The binder covered a mixed surface on a GNAT family N-acetyltransferase from Cohnella: acidic loops and helices, an aromatic patch, and the neighbouring strands. All structures and binding effects here were computed rather than measured, and may be mistaken.

Target sequence: MNNEELPILTLTPMTEQDGQAICDWRYPPPYELFKWPTWAWMVENDREFADPDLRREQFLSTRIRNTGELVGYVQLFPMDRTLRIGMGLHPEYCDRGLGTILTKLVVEEAQRRRPEAEVDLEVEQWNTRAIRVYEKSGFAKTDSYTRKATHGTVSLFVMVWREE

Starting nanobody: QVQLQESGGGLVQAGGSLRLSCAASGSDISRSKLGWYRQAPGKEREFVATINNDTKARYADSVKGRFTISRDNAKNTVYLQMNSLKPEDTAVYYCAVLGFGHSFAGELDDYWGQGTQVTVSS

Structure prediction before any mutation:
């Protein structure tokens, strides 16, 4: 993607077709773990946005406003006093300045849904690209920890959004 | 961070019943989707049952009508009632907190228990 213009992004309800497309995205090293399983597997295992209730409640698609092209997704996961956010961009739109734009949109939506909640995220400590995006978007590291995951031990930062 | 502790596995004769429990600590799981999965020797881990943040449950076809998933949010615990057990149900059973948001991960790093062995003798 060239840098001539940054598109305007919108958050829209995620459709089943959007979920199917997202499950086909494949990321280059070292980001291979960011792929989703196949749509069929997601449906069979009742996972995430393949569950229509979770899709409606927690997931939004990210689109380029004037073309409607699907370029990303977000998740807003309610916790006790926190709204935890997650997001991803289509592989071809990574490293093009869209991460900061998307992150700010997600924070705005999180504040709209739960204005009293703290907005946070988790990020793997090796993922310096994403950490830079979140720092530019107003997030600061507040904690770190290690946990066991399906694919081995993962070290994480917790980052919290700070009001300007 | 969530820690999951499973109990209730064991050896049972075909046709028998077991109730698995999975207690969570370190986080409130009342808003989370929860699940049970199982892994037989030499096979991949497979879906058994899920429950949303309330009472809506979904089951694999192989266990439908025999297994019941439930939750007790006050105890931060998920259960799997297994009736009419068959030798084919022999597996390690894992509980999980599902859909725990990650800002970048499309492939989910769920929180899993250590598993509990269920063995159904013929």
């Amino acid at each position: 993607m060239n840098n001539e213009e940054l598109p305007i992004l919108t958050l829209t309800p995620m459709t089943e077709q959007d979920g199917q497309a997202i499950c086909d995205w494949r990321y280059p090293p070292p980001y291979e773990l960011f792929k989703w399983p196949t749509w069929a597997w997601m449906v069979e295992n009742d996972r995430e946005f393949a569950d229509p209730d979770l899709r409606r409640e927690q997931f939004l698609s990210t689109r380029i406003r004037n073309t409607g092209e699907l370029v990303g997704y977000v998740q807003l996961f309610p916790m006790d006093r926190t709204l935890r956010i997650g997001m991803g961009l289509h592989p071809e739109y990574c490293d093009r300045g869209l991460g900061t734009i998307l992150t700010k949109l997600v924070v705005e939506e999180a504040q709209r849904r739960r204005p009293e909640a703290e907005v946070d995220l988790e990020v793997e400590q090796w993922n310096t690209r994403a950490i830079r995006v979140y720092e530019k978007s107003g997030f600061a590291k507040t904690d770190s920890y290690t946990r066991k995951a399906t694919h081995g031990t993962v070290s994480l930062f917790v980052m919290v959004w700070r009001e300007e | 961070q969530v820690q999951l502790q499973e109990s209730g596995g064991g050896l049972v004769q075909a046709g028998g019943s077991l109730r698995l429990s999975c207690a969570a600590s370190g986080s409130d799981i009342s808003r989370s989707k929860l699940g049970w999965y199982r892994q037989a020797p030499g096979k991949e881990r497979e879906f058994v049952a899920t429950i949303n943040n309330d009472t809506k449950a979904r089951y694999a076809d192989s266990v439908k009508g025999r297994f019941t998933i439930s939750r007790d949010n006050a105890k931060n615990t998920v259960y799997l009632q297994m009736n009419s057990l068959k030798p084919e149900d022999t597996a390690v059973y894992y509980c999980a907190v599902l859909g725990f948001g990650h800002s970048f991960a499309g492939e989910l790093d769920d929180y899993w228990g250590q598993g509990t062995q269920v063995t159904v003798s013929s």

Residues were numbered sequentially along each chain. Initially, binder K33, T50 and R58 gathered around target D46, while the long CDR3 loop spanned the aromatic patch and strands. Each design was compared with the parent sequence, the best one so far.

Design 1, G99->S, H102->D and S103->Y, ranked lower. Binder S99 lacked glycine's backbone hydrogen bonds to target E48 and Q75, and D102 lost histidine's bond to target R147. Binder Y103 rested on target Q75, giving up serine's bonds to M87, E122 and Y134.

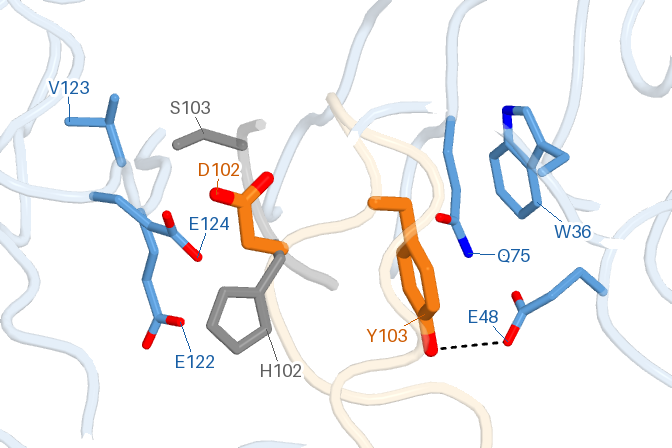
S103->Y and H102->D near target Q75 and E122, with old side chains gray, new ones orange and target residues blue. These views use one predicted model apiece and draw its polar contacts as dashes; some don't hold up in repeat predictions, and the text doesn't count them.

K56->F, G99->L and F104->H in design 2 were predicted to destabilize the complex severely. The edits removed a salt bridge to target D53 and altered residues contacting target E48, Q75 and F34. No reliable pose emerged to show which mattered.

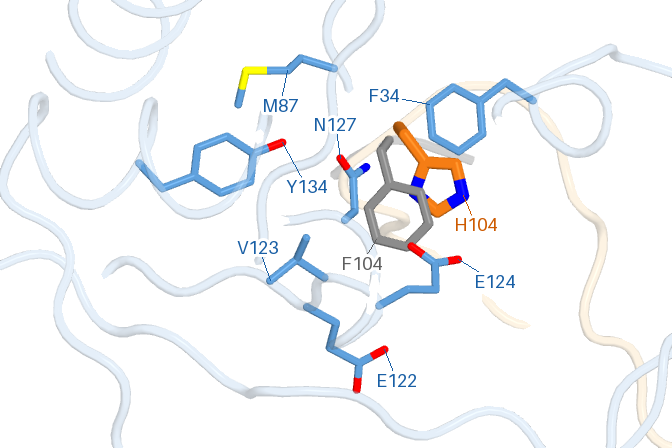
F104->H near target F34 and E124.

Predicted affinity fell with L98->W, A105->L and G106->Y in design 3. Binder W98 packed against target R47 and E48, but L105 only grazed target F34. Binder Y106 reached the aromatic patch without glycine's backbone bond to target F34, suggesting that extra bulk was poor compensation.

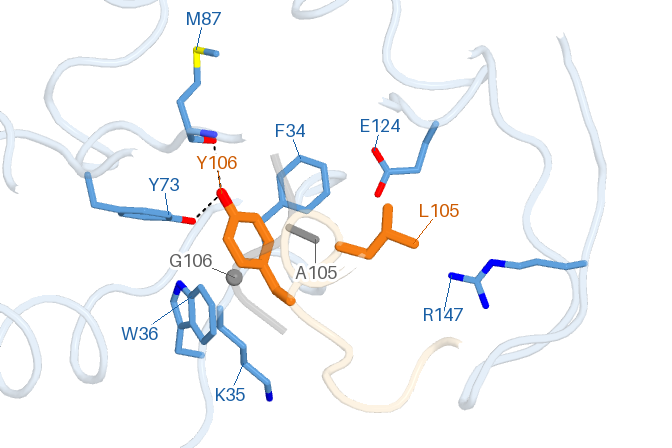
G106->Y and A105->L near target F34, W36 and Y73.

Design 4 combined R31->P, G101->Q, L108->G and Y111->W, and ranked about level. Binder G108 lost leucine's packing on target W36, and W111 lost bonds to target Y145 and R147. Binder P31 removed a positive charge near target R114, possibly offsetting these losses.

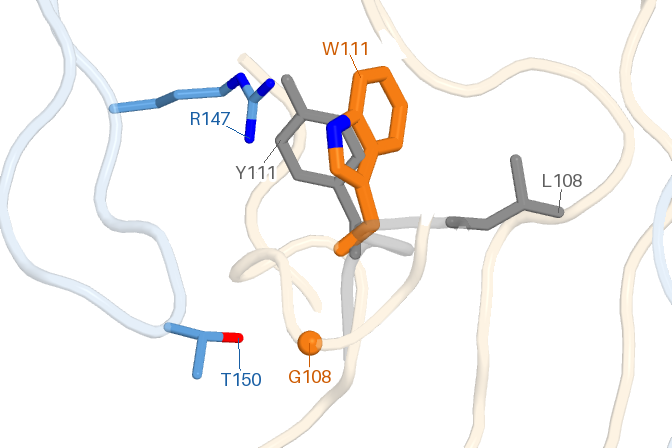
L108->G and Y111->W near target R147 and T150.

R31->Y, F100->P, L108->F and D109->Y were predicted to boost binding, making design 5 the parent sequence. Binder F108 extended leucine's contacts to target P37, W41 and M42. Binder Y109 hydrogen-bonded to target E124, where two acids had faced each other, and Y31 lay against target M79 and D80. Broader packing and less repulsion plausibly outweighed the loss of binder F100's contacts.

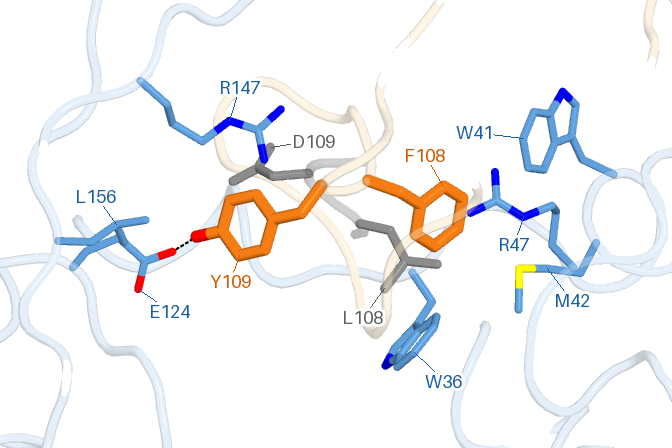
L108->F and D109->Y near target W36, W41 and E124.

With G101->S, H102->L, F104->L and A105->S, design 6 left predicted affinity essentially unchanged. Binder S101, L102 and L104 settled against target W36, E122 and F34, respectively. These positions had been largely disengaged, yet the new contacts brought no evident benefit.

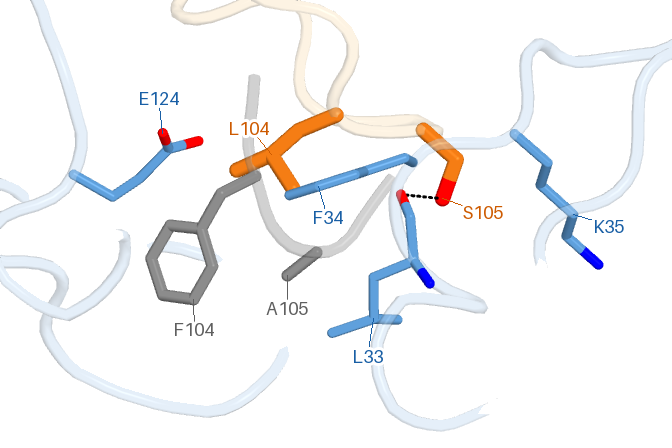
F104->L and A105->S near target L33 and F34.

Design 7, T50->Y, G101->N and H102->Y, ranked far lower. Binder Y102 gained packing on the target strands and Y50 still bonded to target D46, but framework Y37 and F47 lost contacts with target N45 and D46. The larger residue at binder position 50 may have crowded this patch.

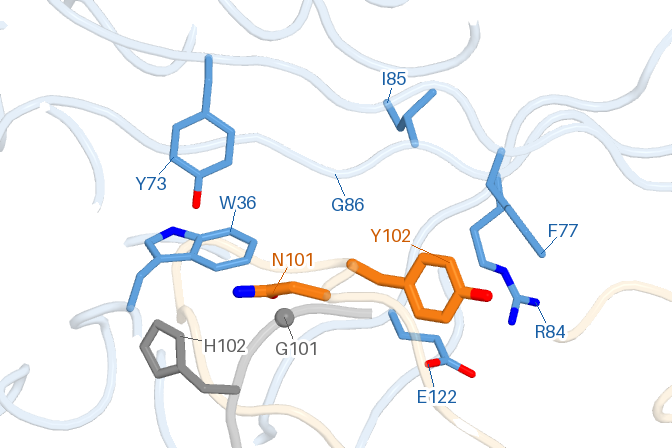
H102->Y and G101->N near target W36, F77 and R84.

T50->S, G101->S and S103->G made little difference to predicted binding in design 8. Binder S50 preserved threonine's bond to target D46, consistent with a small hydroxyl sufficing. Binder S101 added a backbone bond to target Q75 without apparent gain.

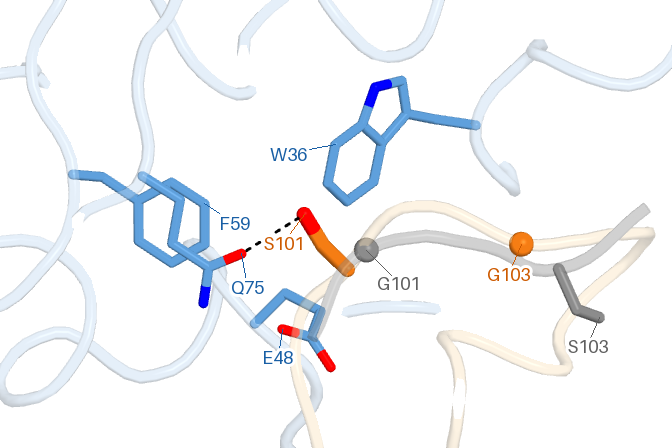
G101->S and S103->G near target W36, E48 and Q75.

Design 9 introduced S32->Y, S103->G and F104->L, was predicted to stabilize the complex, and became the parent sequence. Binder Y32 packed against target F77, which serine had only brushed, and L104 found hydrophobic partners in target L33 and F34. Both CDR3 edits had appeared in neutral designs, hinting at a role for Y32 without isolating it.

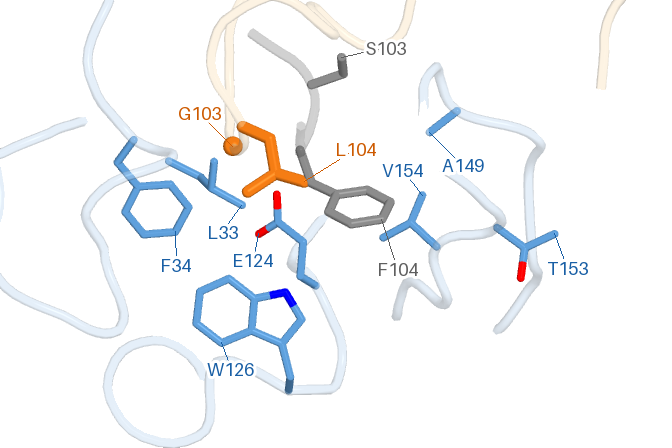
F104->L and S103->G near target L33 and F34.

For L104->V, A105->S, F108->L and Y111->M in design 10, the ranking held roughly steady. Binder L108 lacked the ring's reach to target R47 and E48, and M111 scarcely met target R147. A new bond from binder S105 to target E124 may have compensated.

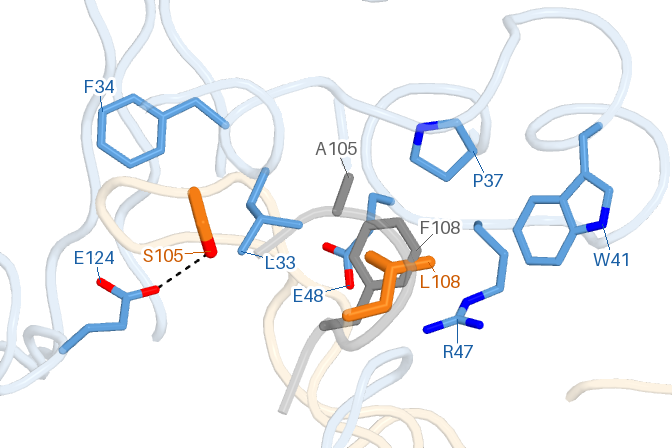
F108->L and A105->S near target W41, R47 and E124.

K33->R, P100->S, L104->A and Y109->E in design 11 were predicted to diminish binding. The pose shifted, binder R33 lacked lysine's salt bridge to target D46, and A104 lost its packing. Binder E109 forfeited tyrosine's bonds to target E124 and R147. New bonds from binder S100 to target E48 and Q75 apparently fell short.

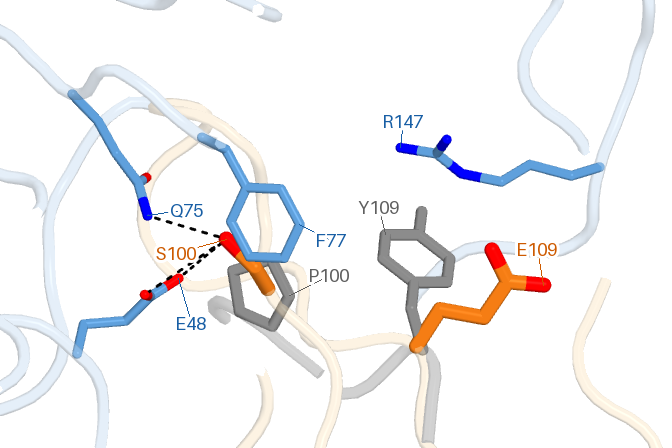
Y109->E and P100->S near target E48, Q75 and R147.

Under Y32->H, K33->D and F108->G, predicted affinity fell sharply in design 12. The binder could not be placed with confidence. Putting an acid beside target D46 and D51 was a plausible cause, perhaps compounded by lost aromatic packing.

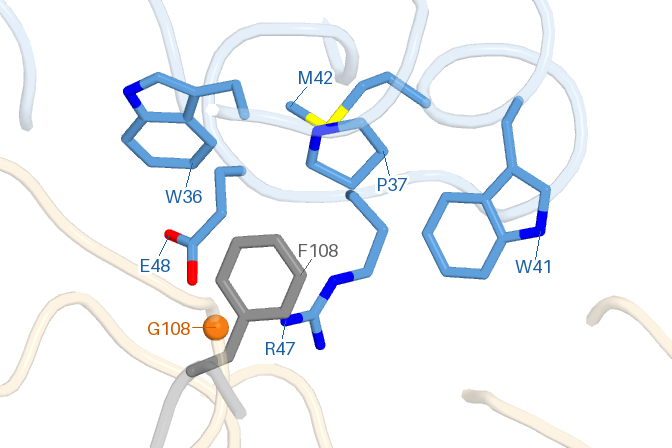
F108->G near target W36, P37 and W41.

Design 13 carried Y31->R, H102->F and A105->S, and ranked lower. Binder F102 gained contacts with target Q75, R84 and G86. However, binder R31 surrendered packing on target M79 and D80 and restored a potentially repulsive charge near target R114.

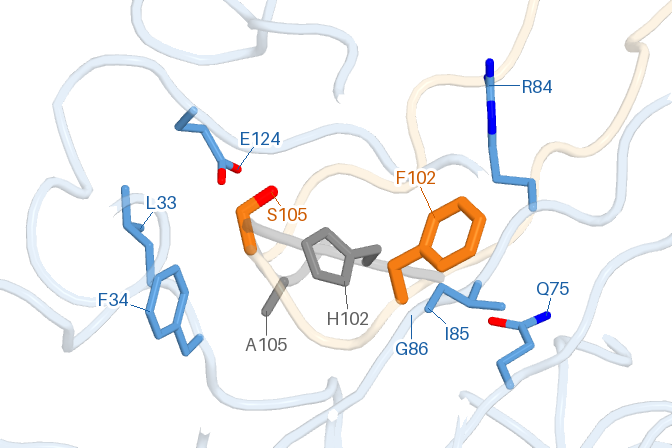
H102->F and A105->S near target L33, Q75 and R84.

Y31->T, P100->V and Y111->Q, in design 14, were predicted to destabilize the complex. Binder V100 still touched target F77, but T31 no longer reached target D80, and Q111 only skimmed target R147. Removing the two rings probably cost useful packing, although binder Y111 had been replaced in neutral designs.

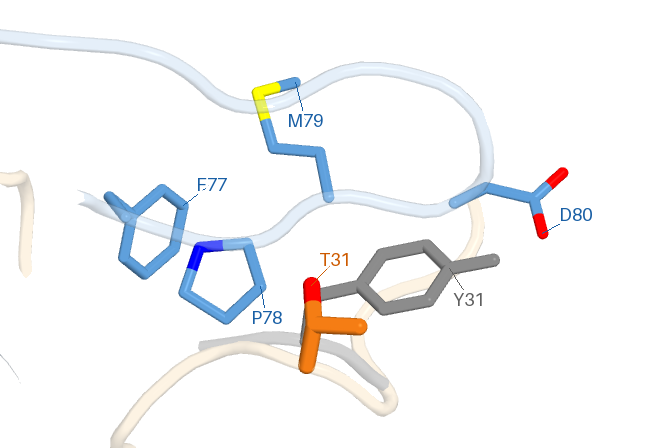
Y31->T near target M79 and D80.

Predicted affinity rose with D54->F, H102->L and A105->S, so design 15 became the parent sequence. Binder F54 lay against target D53, L54 and E57, an acidic stretch with a hydrophobic foothold that aspartate had not engaged. Binder L102 packed along target Q75 and R84 to G86, while S105 bonded to target E124. Those two edits had appeared in the neutral design 6, so binder F54 or the changed background may have mattered.

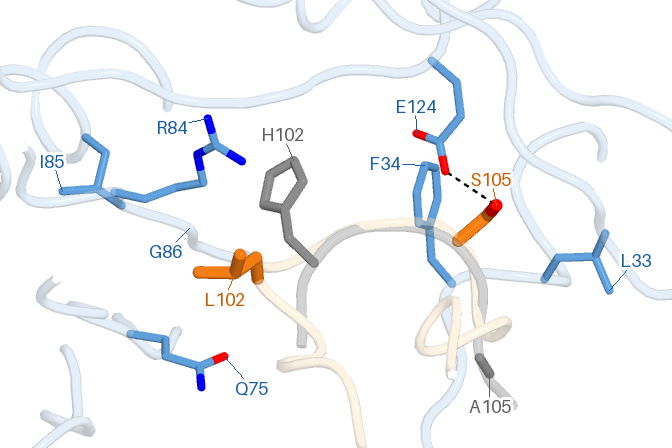
H102->L and A105->S near target Q75, R84 and E124.

Design 16, Y31->I, L102->M, F108->H and Y109->H, ranked much lower. Binder I31, M102 and H109 lost hydrogen bonds to target D80, Q75 and E124, respectively, and binder H108 retained only target W36. The penalty may have reflected these losses together.

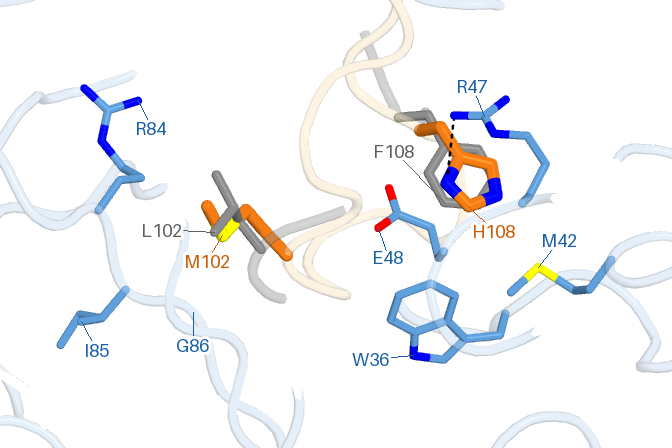
L102->M and F108->H near target W36, R84 and I85.

Y31->H, N53->D and S105->V were predicted to diminish binding in design 17. Binder H31 let go of target M79 and D80, while binder position 53 stayed peripheral. Binder V105, lacking a hydroxyl, moved onto target W36, and neither it nor Y109 bonded to target E124.

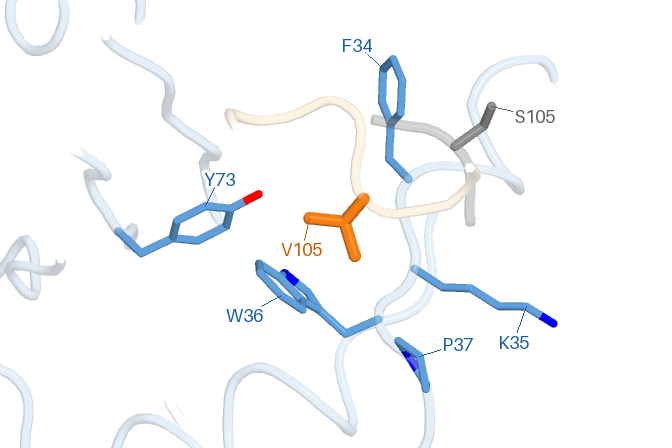
S105->V near target F34 and W36.

Design 18, with G101->R, L104->I and F108->L, ranked about even with the parent sequence. Binder L108 lost steady contact and Y109 lost its bond to target E124, while I104 packed as leucine had. New bonds from binder R101 to the backbone of target F34 and K35 may have balanced the losses.

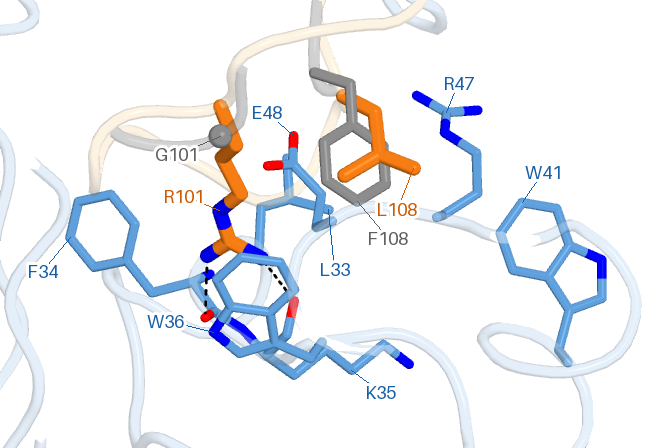
F108->L and G101->R near target F34, K35 and W36.

Design 15 was the best overall, ranking far higher than the start, with a confidently predicted interface. It carried R31->Y, S32->Y, D54->F, F100->P, H102->L, S103->G, F104->L, A105->S, L108->F and D109->Y.

Final nanobody: QVQLQESGGGLVQAGGSLRLSCAASGSDISYYKLGWYRQAPGKEREFVATINNFTKARYADSVKGRFTISRDNAKNTVYLQMNSLKPEDTAVYYCAVLGPGLGLSGEFYDYWGQGTQVTVSS

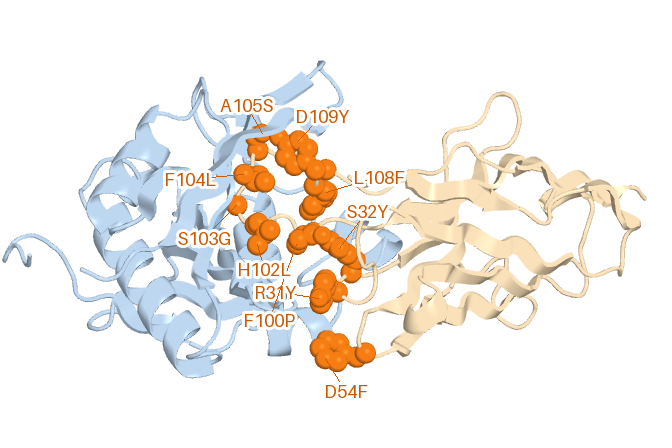
The final complex, with the target pale blue, the binder pale orange and side chains changed from the start as orange spheres.

Because edits came in groups, individual preferences remained inferences. The predictions favored binder K33 and R58, with a small hydroxyl at 50, against the acidic patch around target D46. They favored binder tyrosines at 31 and 32 over target F77 to D80, phenylalanine at 54 against target L54, and tyrosine at 109 between target E124 and R147. Binder L102 suited the strands, S105 offered a hydroxyl to target E124, and F108 covered target W36 and W41, although leucine at 108 was tolerated. Binder positions 101, 104 and 111 were more permissive. The combinations to avoid were those that replaced binder Y31, K33, G99 or Y109, put tyrosine at 50 or 106, or set like charges against each other.